# Replacements in a minibinder against a Comamonas DUF4375 protein

The target was a DUF4375 domain-containing protein from Comamonas.

Target sequence: MTAENSLPEDAVSHEELLDLGARLQQALKNRADPQQPVSQAVTDVMLAAFIARNLHQGGFAQLFFNAQGGYLREMADMLQNVNARNTLNLYERAVRVCLADKPGYQSFLASDFVSDSALKNALHEVSLDYFASGLQFELEAAAQLRLVCQQARIWLRQHSCL

Starting minibinder: MKEGEINVYKHVLLNNEEGRKLLEIIKASVPKEKIKEGKEEIIEEYKKIAKEKGIPPLKVRVAFELLLLLYEEKVNGKLKR

The two are predicted to dock like this:
Amino acid sequence: MTAENSLPEDAVSHEELLDLGARLQQALKNRADPQQPVSQAVTDVMLAAFIARNLHQGGFAQLFFNAQGGYLREMADMLQNVNARNTLNLYERAVRVCLADKPGYQSFLASDFVSDSALKNALHEVSLDYFASGLQFELEAAAQLRLVCQQARIWLRQHSCL
Amino acid sequence: MKEGEINVYKHVLLNNEEGRKLLEIIKASVPKEKIKEGKEEIIEEYKKIAKEKGIPPLKVRVAFELLLLLYEEKVNGKLKR
């Protein structure tokens, strides 16, 4: 049925990453000085959580749909920063799919996600290749992502109310 | 099996009527044993038919993969509707 989900010692689990991302998002929303620059570690964790959640929910099609055109460069930079090079290669392929057909991309972003389109199906192809290659972003990023998460937790403690 | 892969299968095939009908057609038309054998020539035959009917060949690939998983009972508990 299901093999026990055993992670390398230095990996950040899917649940840990999403929980930290949510806590960071809440802390940023509630901070006293919204003009204060956000640390790179906080940004990277929030982007990592966003990618992990969306790849799990519906692959690259879900990721790009929920991103709504935002964060394209920032997500690529984060994937490079955490050494997720194979995920980055597929992410960049998905970006090229979107940018090669800008009218289809705009139509996809305006859709209900459920309706078929050539663009959505092309993004699903990238997702299937990601899974067929045995990739899991959190495992590929493992030790580097854990270090970034630790830095973000320090920031969170320093900026939490109470 | 990764839950994200299963979710993409659902999005490609099960979240629309065309995909659900395609799954039923393949299930009815291709014996369970041939699905389990996983021979590429049968899959390619159905992809060709799908293309001629305007159905993305990706949906055929996903239908065969999903049926294989169901028949081998690898996902029954994880696909509890």
């Amino acid at each position: 049925m299901t093999a026990e989900n055993s992670l390398p010692e230095d990996a950040v689990s899917h649940e840990e990453l999403l929980d930290l991302g949510a806590r960071l998002q809440q802390a940023l929303k509630n901070r006293a000085d919204p003009q204060q620059p956000v640390s790179q570690a906080v940004t990277d964790v929030m982007l990592a959580a966003f990618i992990a959640r969306n790849l799990h929910q519906g692959g690259f099609a879900q990721l790009f749909f929920n991103a709504q055109g935002g964060y394209l460069r920032e997500m690529a930079d984060m994937l490079q920063n955490v050494n997720a090079r194979n995920t980055l290669n597929l992410y960049e392929r998905a970006v090229r799919v979107c940018l090669a057909d800008k009218p289809g991309y705009q139509s996809f972003l305006a859709s209900d996600f459920v309706s078929d389109s050539a663009l959505k199906n092309a993004l699903h192809e990238v997702s299937l290749d990601y899974f067929a290659s045995g990739l899991q972003f959190e495992l590929e990023a493992a030790a580097q992502l854990r270090l970034v998460c630790q830095q973000a937790r320090i920031w969170l403690r320093q900026h939490s109310c109470l | 099996m990764k839950e994200g892969e299963i979710n993409v299968y659902k999005h490609v095939l099960l979240n629309n009527e065309e995909g659900r009908k395609l799954l039923e057609i393949i299930k009815a038309s291709v014996p369970k044993e041939k699905i389990k054998e996983g021979k590429e020539e049968i899959i390619e035959e159905y992809k060709k038919i799908a293309k001629e009917k305007g159905i993305p060949p990706l949906k055929v690939r996903v239908a065969f993969e999903l049926l294989l998983l169901l028949y081998e009972e690898k996902v029954n508990g994880k696909l509890k509707r």

None of these binders was made or assayed, so every structure and binding effect is a computed prediction.

## 1. Positions 7 and 74

The first variant changed binder Asn7 to Tyr and Lys74 to Phe. Asn7, in helix 1, hydrogen-bonded to the backbone of target His56 and lay against target Gln57, while Lys74, in helix 5, had no lasting contact.

The pair was predicted to be strongly deleterious, leaving the starting design as the running best. The variant could not be placed reliably on the target. Tyrosine may have been too bulky for the asparagine site, though either replacement could have been responsible.

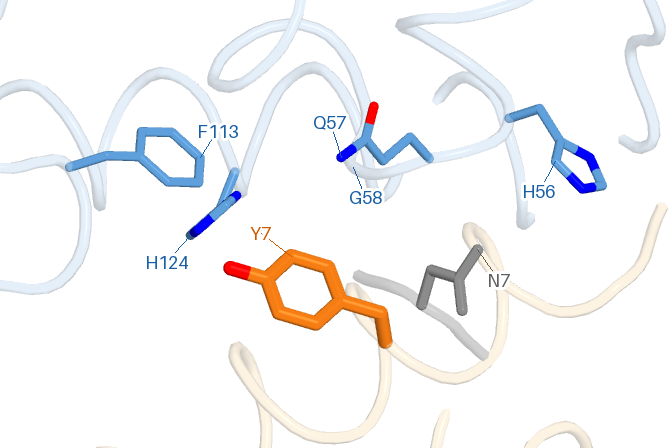
Asn7 to Tyr near target His56, Gln57 and Gly58, with the old side chain gray, the new one orange and target residues blue. Only one of the repeated predictions is pictured each time, with dashes for its possible hydrogen bonds; the discussion ignores those that don't recur across predictions.

## 2. Positions 2, 58 and 78

Next came Lys2 to Tyr, Leu58 to Thr and Lys78 to Tyr. Lys2, in the N-terminal loop, touched target Phe131 and hydrogen-bonded to the backbone of Gly134 and Leu135. Leu58, in helix 5, rested on target Asn121 and Glu125; the loop residue Lys78 had no regular partner.

Predicted affinity decreased sharply, and the variant was dropped. Its position on the target was uncertain. Threonine is shorter than leucine and less suited to a helix, which may have contributed.

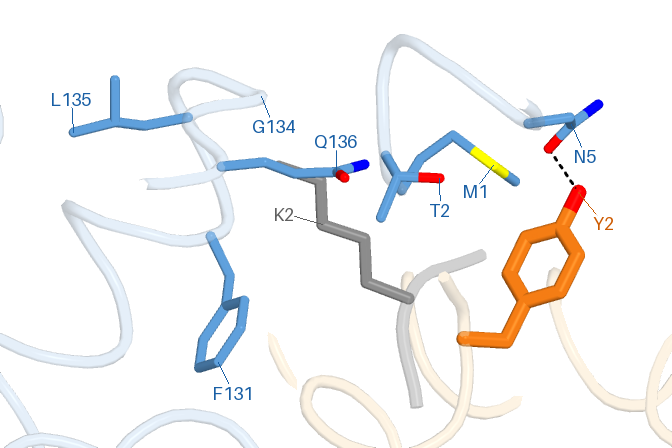
Lys2 to Tyr beside target Phe131, Gly134 and Leu135.

## 3. Position 7

Asn7 to His was tried alone, at the residue that bonded to the backbone of target His56.

It was computed to be highly unfavorable and was not kept. No dependable complex emerged. Histidine can also donate a hydrogen bond, but its ring presents the donor differently, so the site probably required the size and geometry of asparagine.

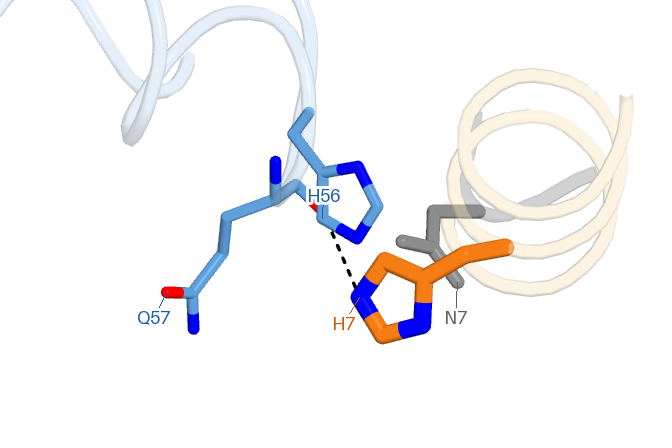
Asn7 to His beside target His56 and Gln57.

## 4. Positions 3, 11 and 15

Helix 1 received Glu3 to Ser, His11 to Val and Asn15 to Leu. Glu3 lay against target His56 and hydrogen-bonded to it. His11 bonded to the backbone of target Gln57 and touched Phe113 and His124, whereas Asn15 had no consistent contact.

Predicted affinity fell steeply, so the starting design stood. The binding mode was unresolved. Valine has no side-chain donor for the target backbone and serine has little reach, so two polar contacts may have been lost together.

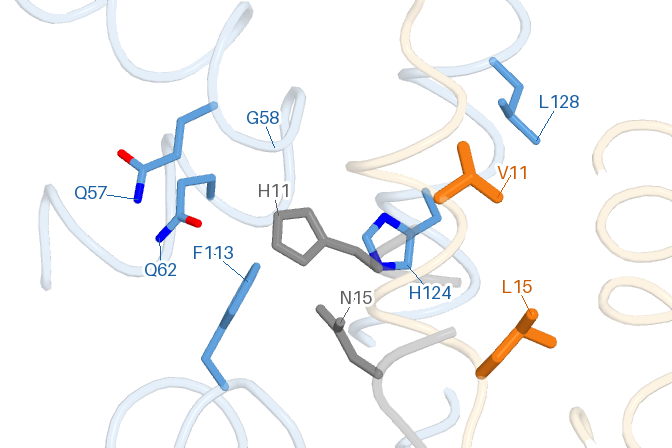
His11 to Val and Asn15 to Leu, overlaid on the earlier pose near target Gln57, Phe113 and His124.

## 5. Position 59

Lys59 to Phe altered the helix 5 residue that formed a salt bridge with target Asp116.

This replacement was predicted to be severely deleterious and was discarded. The model found no convincing placement. Phenylalanine offers nothing to pair with a carboxylate, making loss of the salt bridge the likely cause.

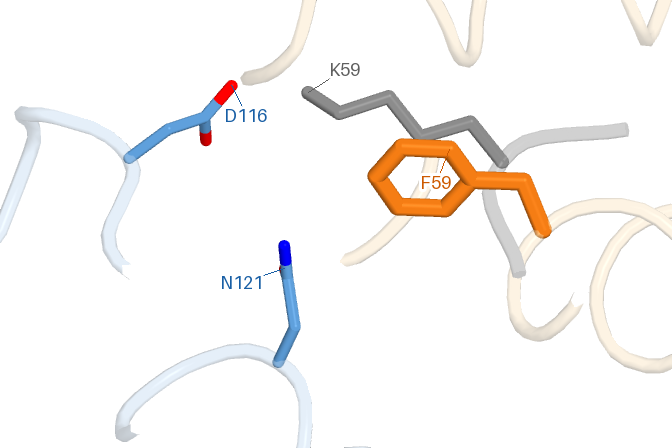
Lys59 to Phe near target Asp116 and Asn121.

## 6. Positions 3 and 12

This variant combined Glu3 to Pro with Val12 to Ala. In helix 1, Glu3 bonded to target His56 and Val12 sat against target His124.

Predicted affinity decreased, and the running best was unchanged. The docking was again uncertain. Proline cannot reproduce the glutamate's hydrogen bond and alanine covers less of a ring than valine, so either could have mattered.

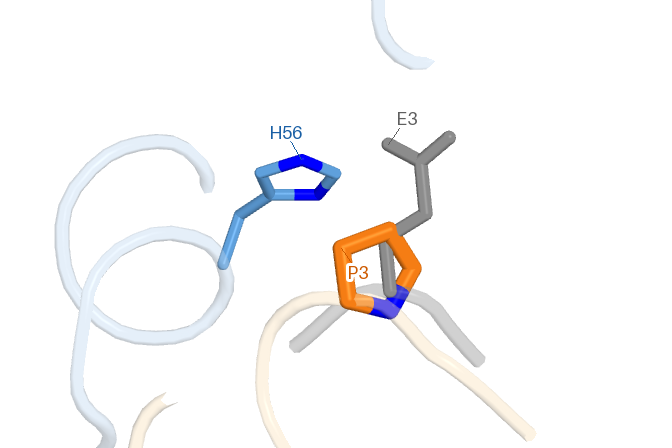
Glu3 to Pro beside target His56.

## 7. Positions 4 and 61

Gly4 to Ile was paired with Arg61 to Phe. Gly4, in helix 1, grazed target Leu55, His56 and Phe131; Arg61, in helix 5, leaned on target Leu128.

The combination was computed to be very unfavorable and was set aside, with no trustworthy pose. Isoleucine may not have fitted where glycine already approached the target. Phenylalanine also removed a positive charge near target Glu125 and Asp129.

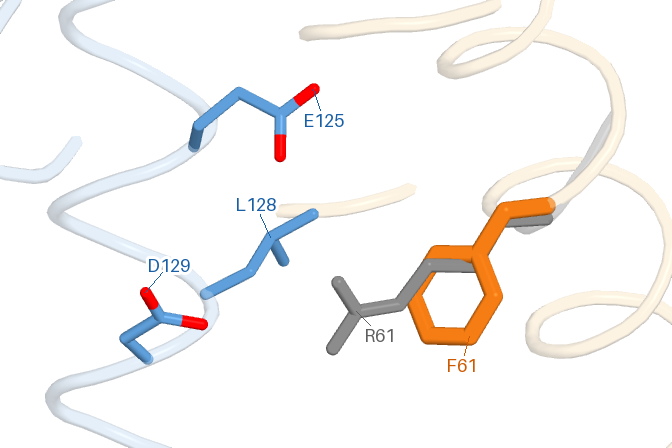
Arg61 to Phe, superposed on the earlier pose near target Glu125, Leu128 and Asp129.

## 8. Positions 2, 3 and 18

The replacements were Lys2 to Arg, Glu3 to Ala and Glu18 to Tyr. Lys2 and Glu3 contacted the target around Phe131 and His56, respectively. Glu18, in helix 2, sat near the similarly charged target Asp116.

A large decrease in predicted affinity ruled this variant out, and its orientation was ill defined. Any relief of repulsion at position 18 was apparently outweighed, perhaps by losing the Glu3 hydrogen bond.

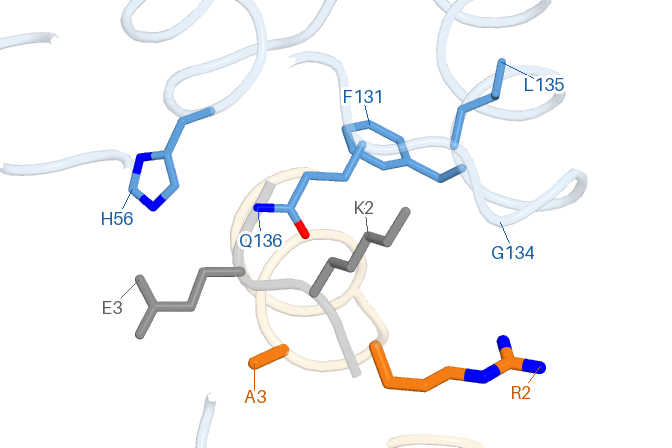
Lys2 to Arg and Glu3 to Ala, laid over the earlier pose near target His56 and Phe131.

## 9. Positions 12 and 78

Val12 to Phe enlarged the residue facing target His124, and Lys78 to Leu changed one without a persistent contact.

Together they were predicted to be strongly deleterious and were not retained. No reliable complex was obtained. Since only position 12 touched the target, a poor fit of the ring there seemed the likelier cause.

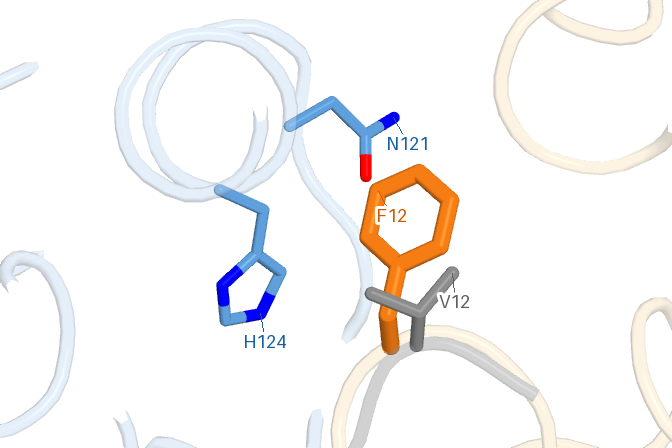
Val12 to Phe near target Asn121 and His124.

## 10. Position 2

Lys2 to Val was tested singly, at the residue that reached target Phe131 and the backbone of Gly134 and Leu135.

Predicted affinity dropped markedly, and the starting design remained in place. The variant had no well-defined pose. Valine cannot make lysine's side-chain hydrogen bonds, which may have helped hold this particular arrangement.

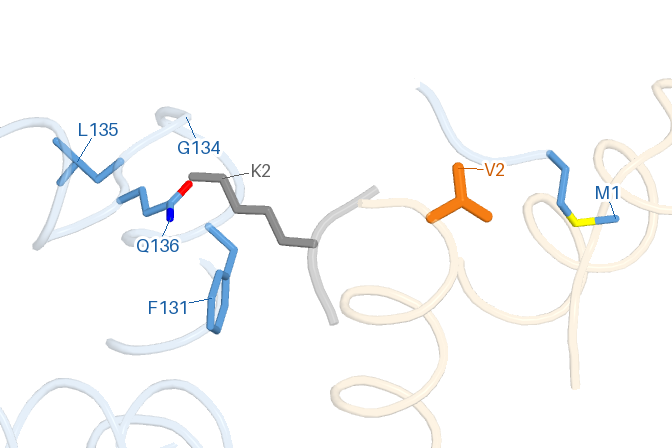
Lys2 to Val, overlaid on the earlier pose beside target Phe131, Gly134 and Leu135.

## 11. Positions 16 and 59

Asn16 to Ser changed a loop residue with no stable contact, while Lys59 to Arg changed the salt-bridge partner of target Asp116.

The pair was computed to be highly unfavorable and was rejected. Its placement was doubtful even though the charge was preserved. Arginine's broader tip may have fitted poorly, or serine may have altered the loop.

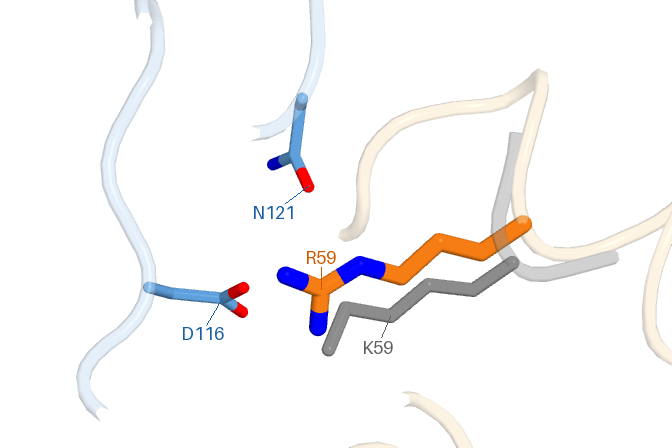
Lys59 to Arg, superposed on the earlier pose near target Asp116 and Asn121.

## 12. Positions 2, 3 and 12

Lys2 to Tyr, Glu3 to His and Val12 to Ala changed the residues touching target Phe131, His56 and His124, respectively.

Predicted affinity decreased greatly, leaving the running best as it was. No credible pose was found, and with three contacts altered at once, the loss could not be assigned to any one.

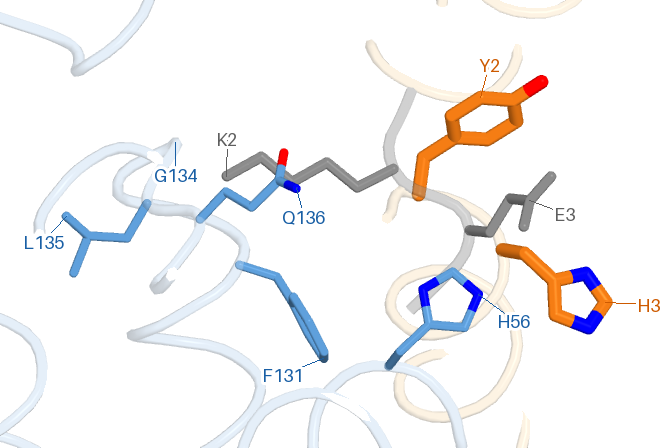
Lys2 to Tyr and Glu3 to His near target His56, Phe131 and Gly134.

## 13. Positions 5 and 11

Helix 1 took Glu5 to Gln and His11 to Lys. Glu5 rested on target Phe131, and His11 bonded to the backbone of target Gln57 while touching Phe113 and His124.

The pair was predicted to be beneficial and became the running best. Gln5 stayed against Phe131. Lys11 gave up the two ring contacts but kept the backbone bond and added one to target Gln62.

The binder also shifted. Its Asn7 gained a hydrogen bond to target His56, its Val8 traded target Leu128 for Gly59 and Phe131, and its Lys2 left target Phe131 and Leu135. A flexible donor at position 11 may have allowed better seating, although neutralizing Glu5 could also have helped.

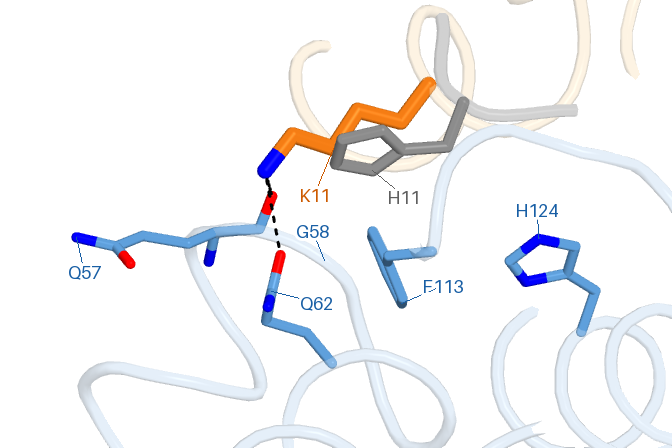
His11 to Lys among target Gln57, Gln62, Phe113 and His124.

## 14. Positions 2, 15 and 58

The new running best received Lys2 to Ser, Asn15 to Asp and Leu58 to Phe. Lys2 now had no lasting contact, Asn15 bonded to target Asp116 and the Val114 backbone, and Leu58 touched target Asn121 and Leu128.

Predicted affinity increased substantially, and all three were carried forward. Phe58 spread across target Asn121, His124, Glu125 and Leu128. Ser2 just brushed target Phe131, and Asp15 lay against target Val114 without the earlier hydrogen bonds. Binder Lys11 exchanged its hydrogen bonds for contact with target Gly58 and Phe113, while binder Val8 left target Gly59.

The ring's wider coverage of the target helix was a plausible source of the gain, but it was never tested alone.

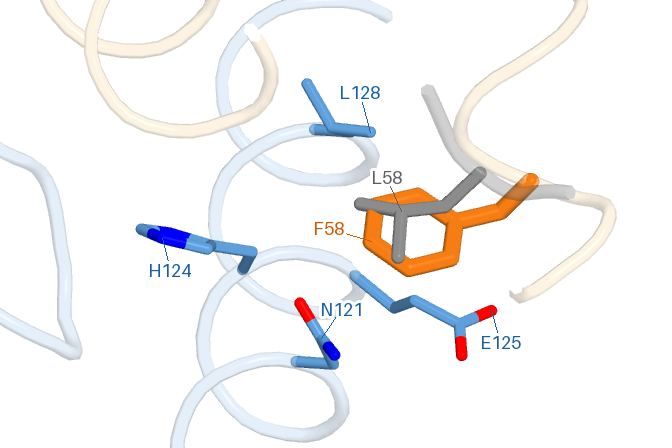
Leu58 to Phe against target Asn121, His124, Glu125 and Leu128.

## 15. Positions 2, 11 and 15

Next were Ser2 to Ile, Lys11 to Ser and Asp15 to Leu. Ser2 skimmed target Phe131, Lys11 lay along target Gly58 and Phe113, and Asp15 touched target Val114.

The set was computed to be unfavorable and was not adopted. Ile2 had no regular contact, and Ser11 only grazed its surroundings. Leu15 reached target Phe113 as well as Val114, binder Val8 regained target Gly59, and binder Asn16 bonded to target Asp116. These additions apparently did not compensate, perhaps because serine left the space at position 11 underfilled.

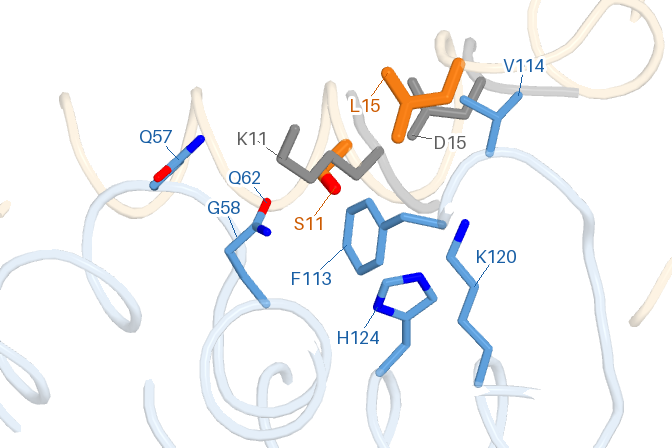
Lys11 to Ser and Asp15 to Leu near target Gly58, Phe113 and Val114.

## 16. Position 11

Lys11 to Arg was made alone, at the residue lying against target Gly58 and Phe113.

Predicted affinity increased, making this the running best. Arg11 kept both contacts and restored the hydrogen bond to the backbone of target Gln57. Binder Val8 recovered target Leu128, and binder Lys59 gained a bond to target Asn121. Arginine's length and flat guanidinium probably let it fill the site and reach the backbone at once.

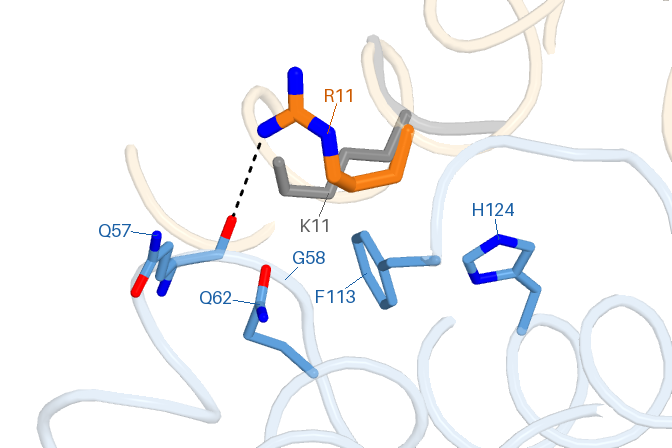
Lys11 to Arg beside target Gln57, Gly58 and Phe113.

## 17. Positions 12 and 58

Val12 to Leu was combined with Phe58 to Arg. Both original residues touched target His124, and Phe58 also covered target Asn121, Glu125 and Leu128.

The variant was predicted to be strongly deleterious, so the Arg11 design stood. It could not be docked with confidence. Arginine may have been a poor substitute for the ring despite nearby acidic residues, or leucine may have crowded His124.

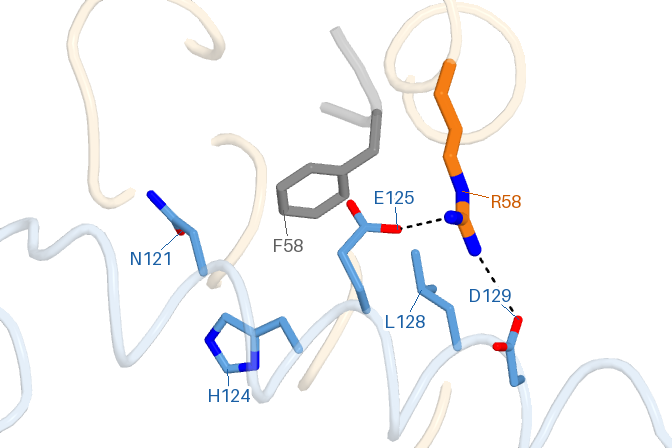
Phe58 to Arg near target His124, Glu125, Leu128 and Asp129.

## 18. Position 16

Asn16 to Leu changed a loop residue that by now hydrogen-bonded to the backbone of target Val114 and touched Asp116.

It was computed to be unfavorable and was not kept. Leu16 still touched Asp116 but lost the hydrogen bond. Binder Asp15 also parted from target Val114, and binder Lys59 lost its bond to target Asn121. The amide had probably steadied this end of the interface.

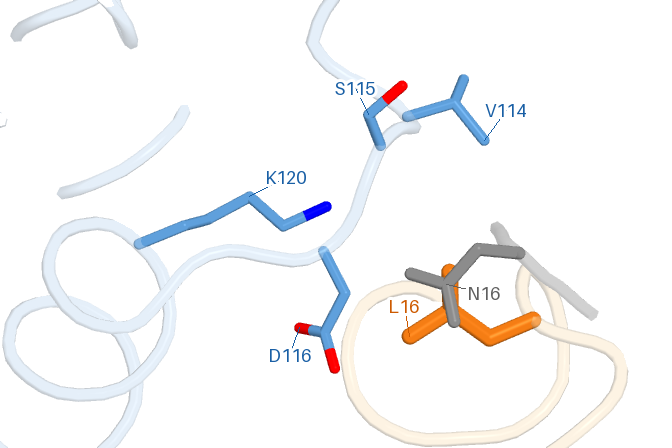
Asn16 to Leu beside target Val114, Ser115 and Asp116.

## What the predictions favor

The best design overall was variant 16, carrying Lys2 to Ser, Glu5 to Gln, His11 to Arg, Asn15 to Asp and Leu58 to Phe. Its interface was confidently modelled, and its predicted affinity was far above that of the start.

Final minibinder: MSEGQINVYKRVLLDNEEGRKLLEIIKASVPKEKIKEGKEEIIEEYKKIAKEKGIPPFKVRVAFELLLLLYEEKVNGKLKR

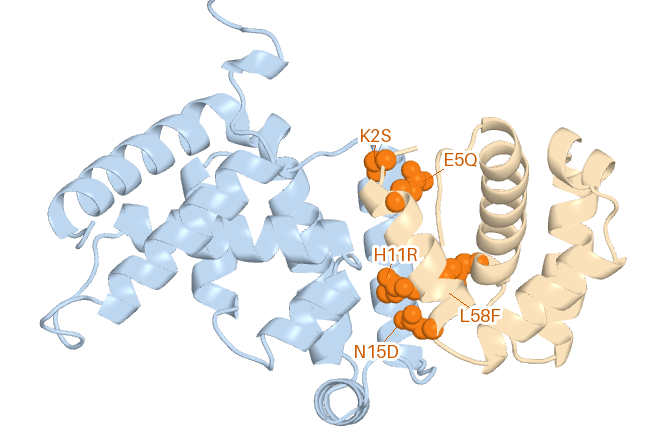
The final complex, with the target pale blue, the binder pale orange and side chains that differ from the start as orange spheres.

Binder helices 1 and 5 carried most of the interface. Target His124, Leu128 and Phe131 formed a packing surface, met by binder Gln5, Val8, Tyr9, Val12, Phe58 and Val62. The predictions favored an aromatic ring at position 58 and valine at 12, although the evidence for both came from combined replacements.

Around that surface, the clearest predicted preferences were for well-placed hydrogen-bonding side chains: Asn7 for the backbone of target His56, a long Arg11 for that of Gln57, Asn16 for that of Val114, and Lys59 for target Asp116 and Asn121. Binder Glu3 was best left against target His56, whereas position 2 accepted serine once the pose had shifted.

The predictions argued against rings at position 7 and hydrophobic replacements at 16 or 59. More tentatively, they disfavored short side chains at 11, bulk at 4, and threonine or arginine at 58.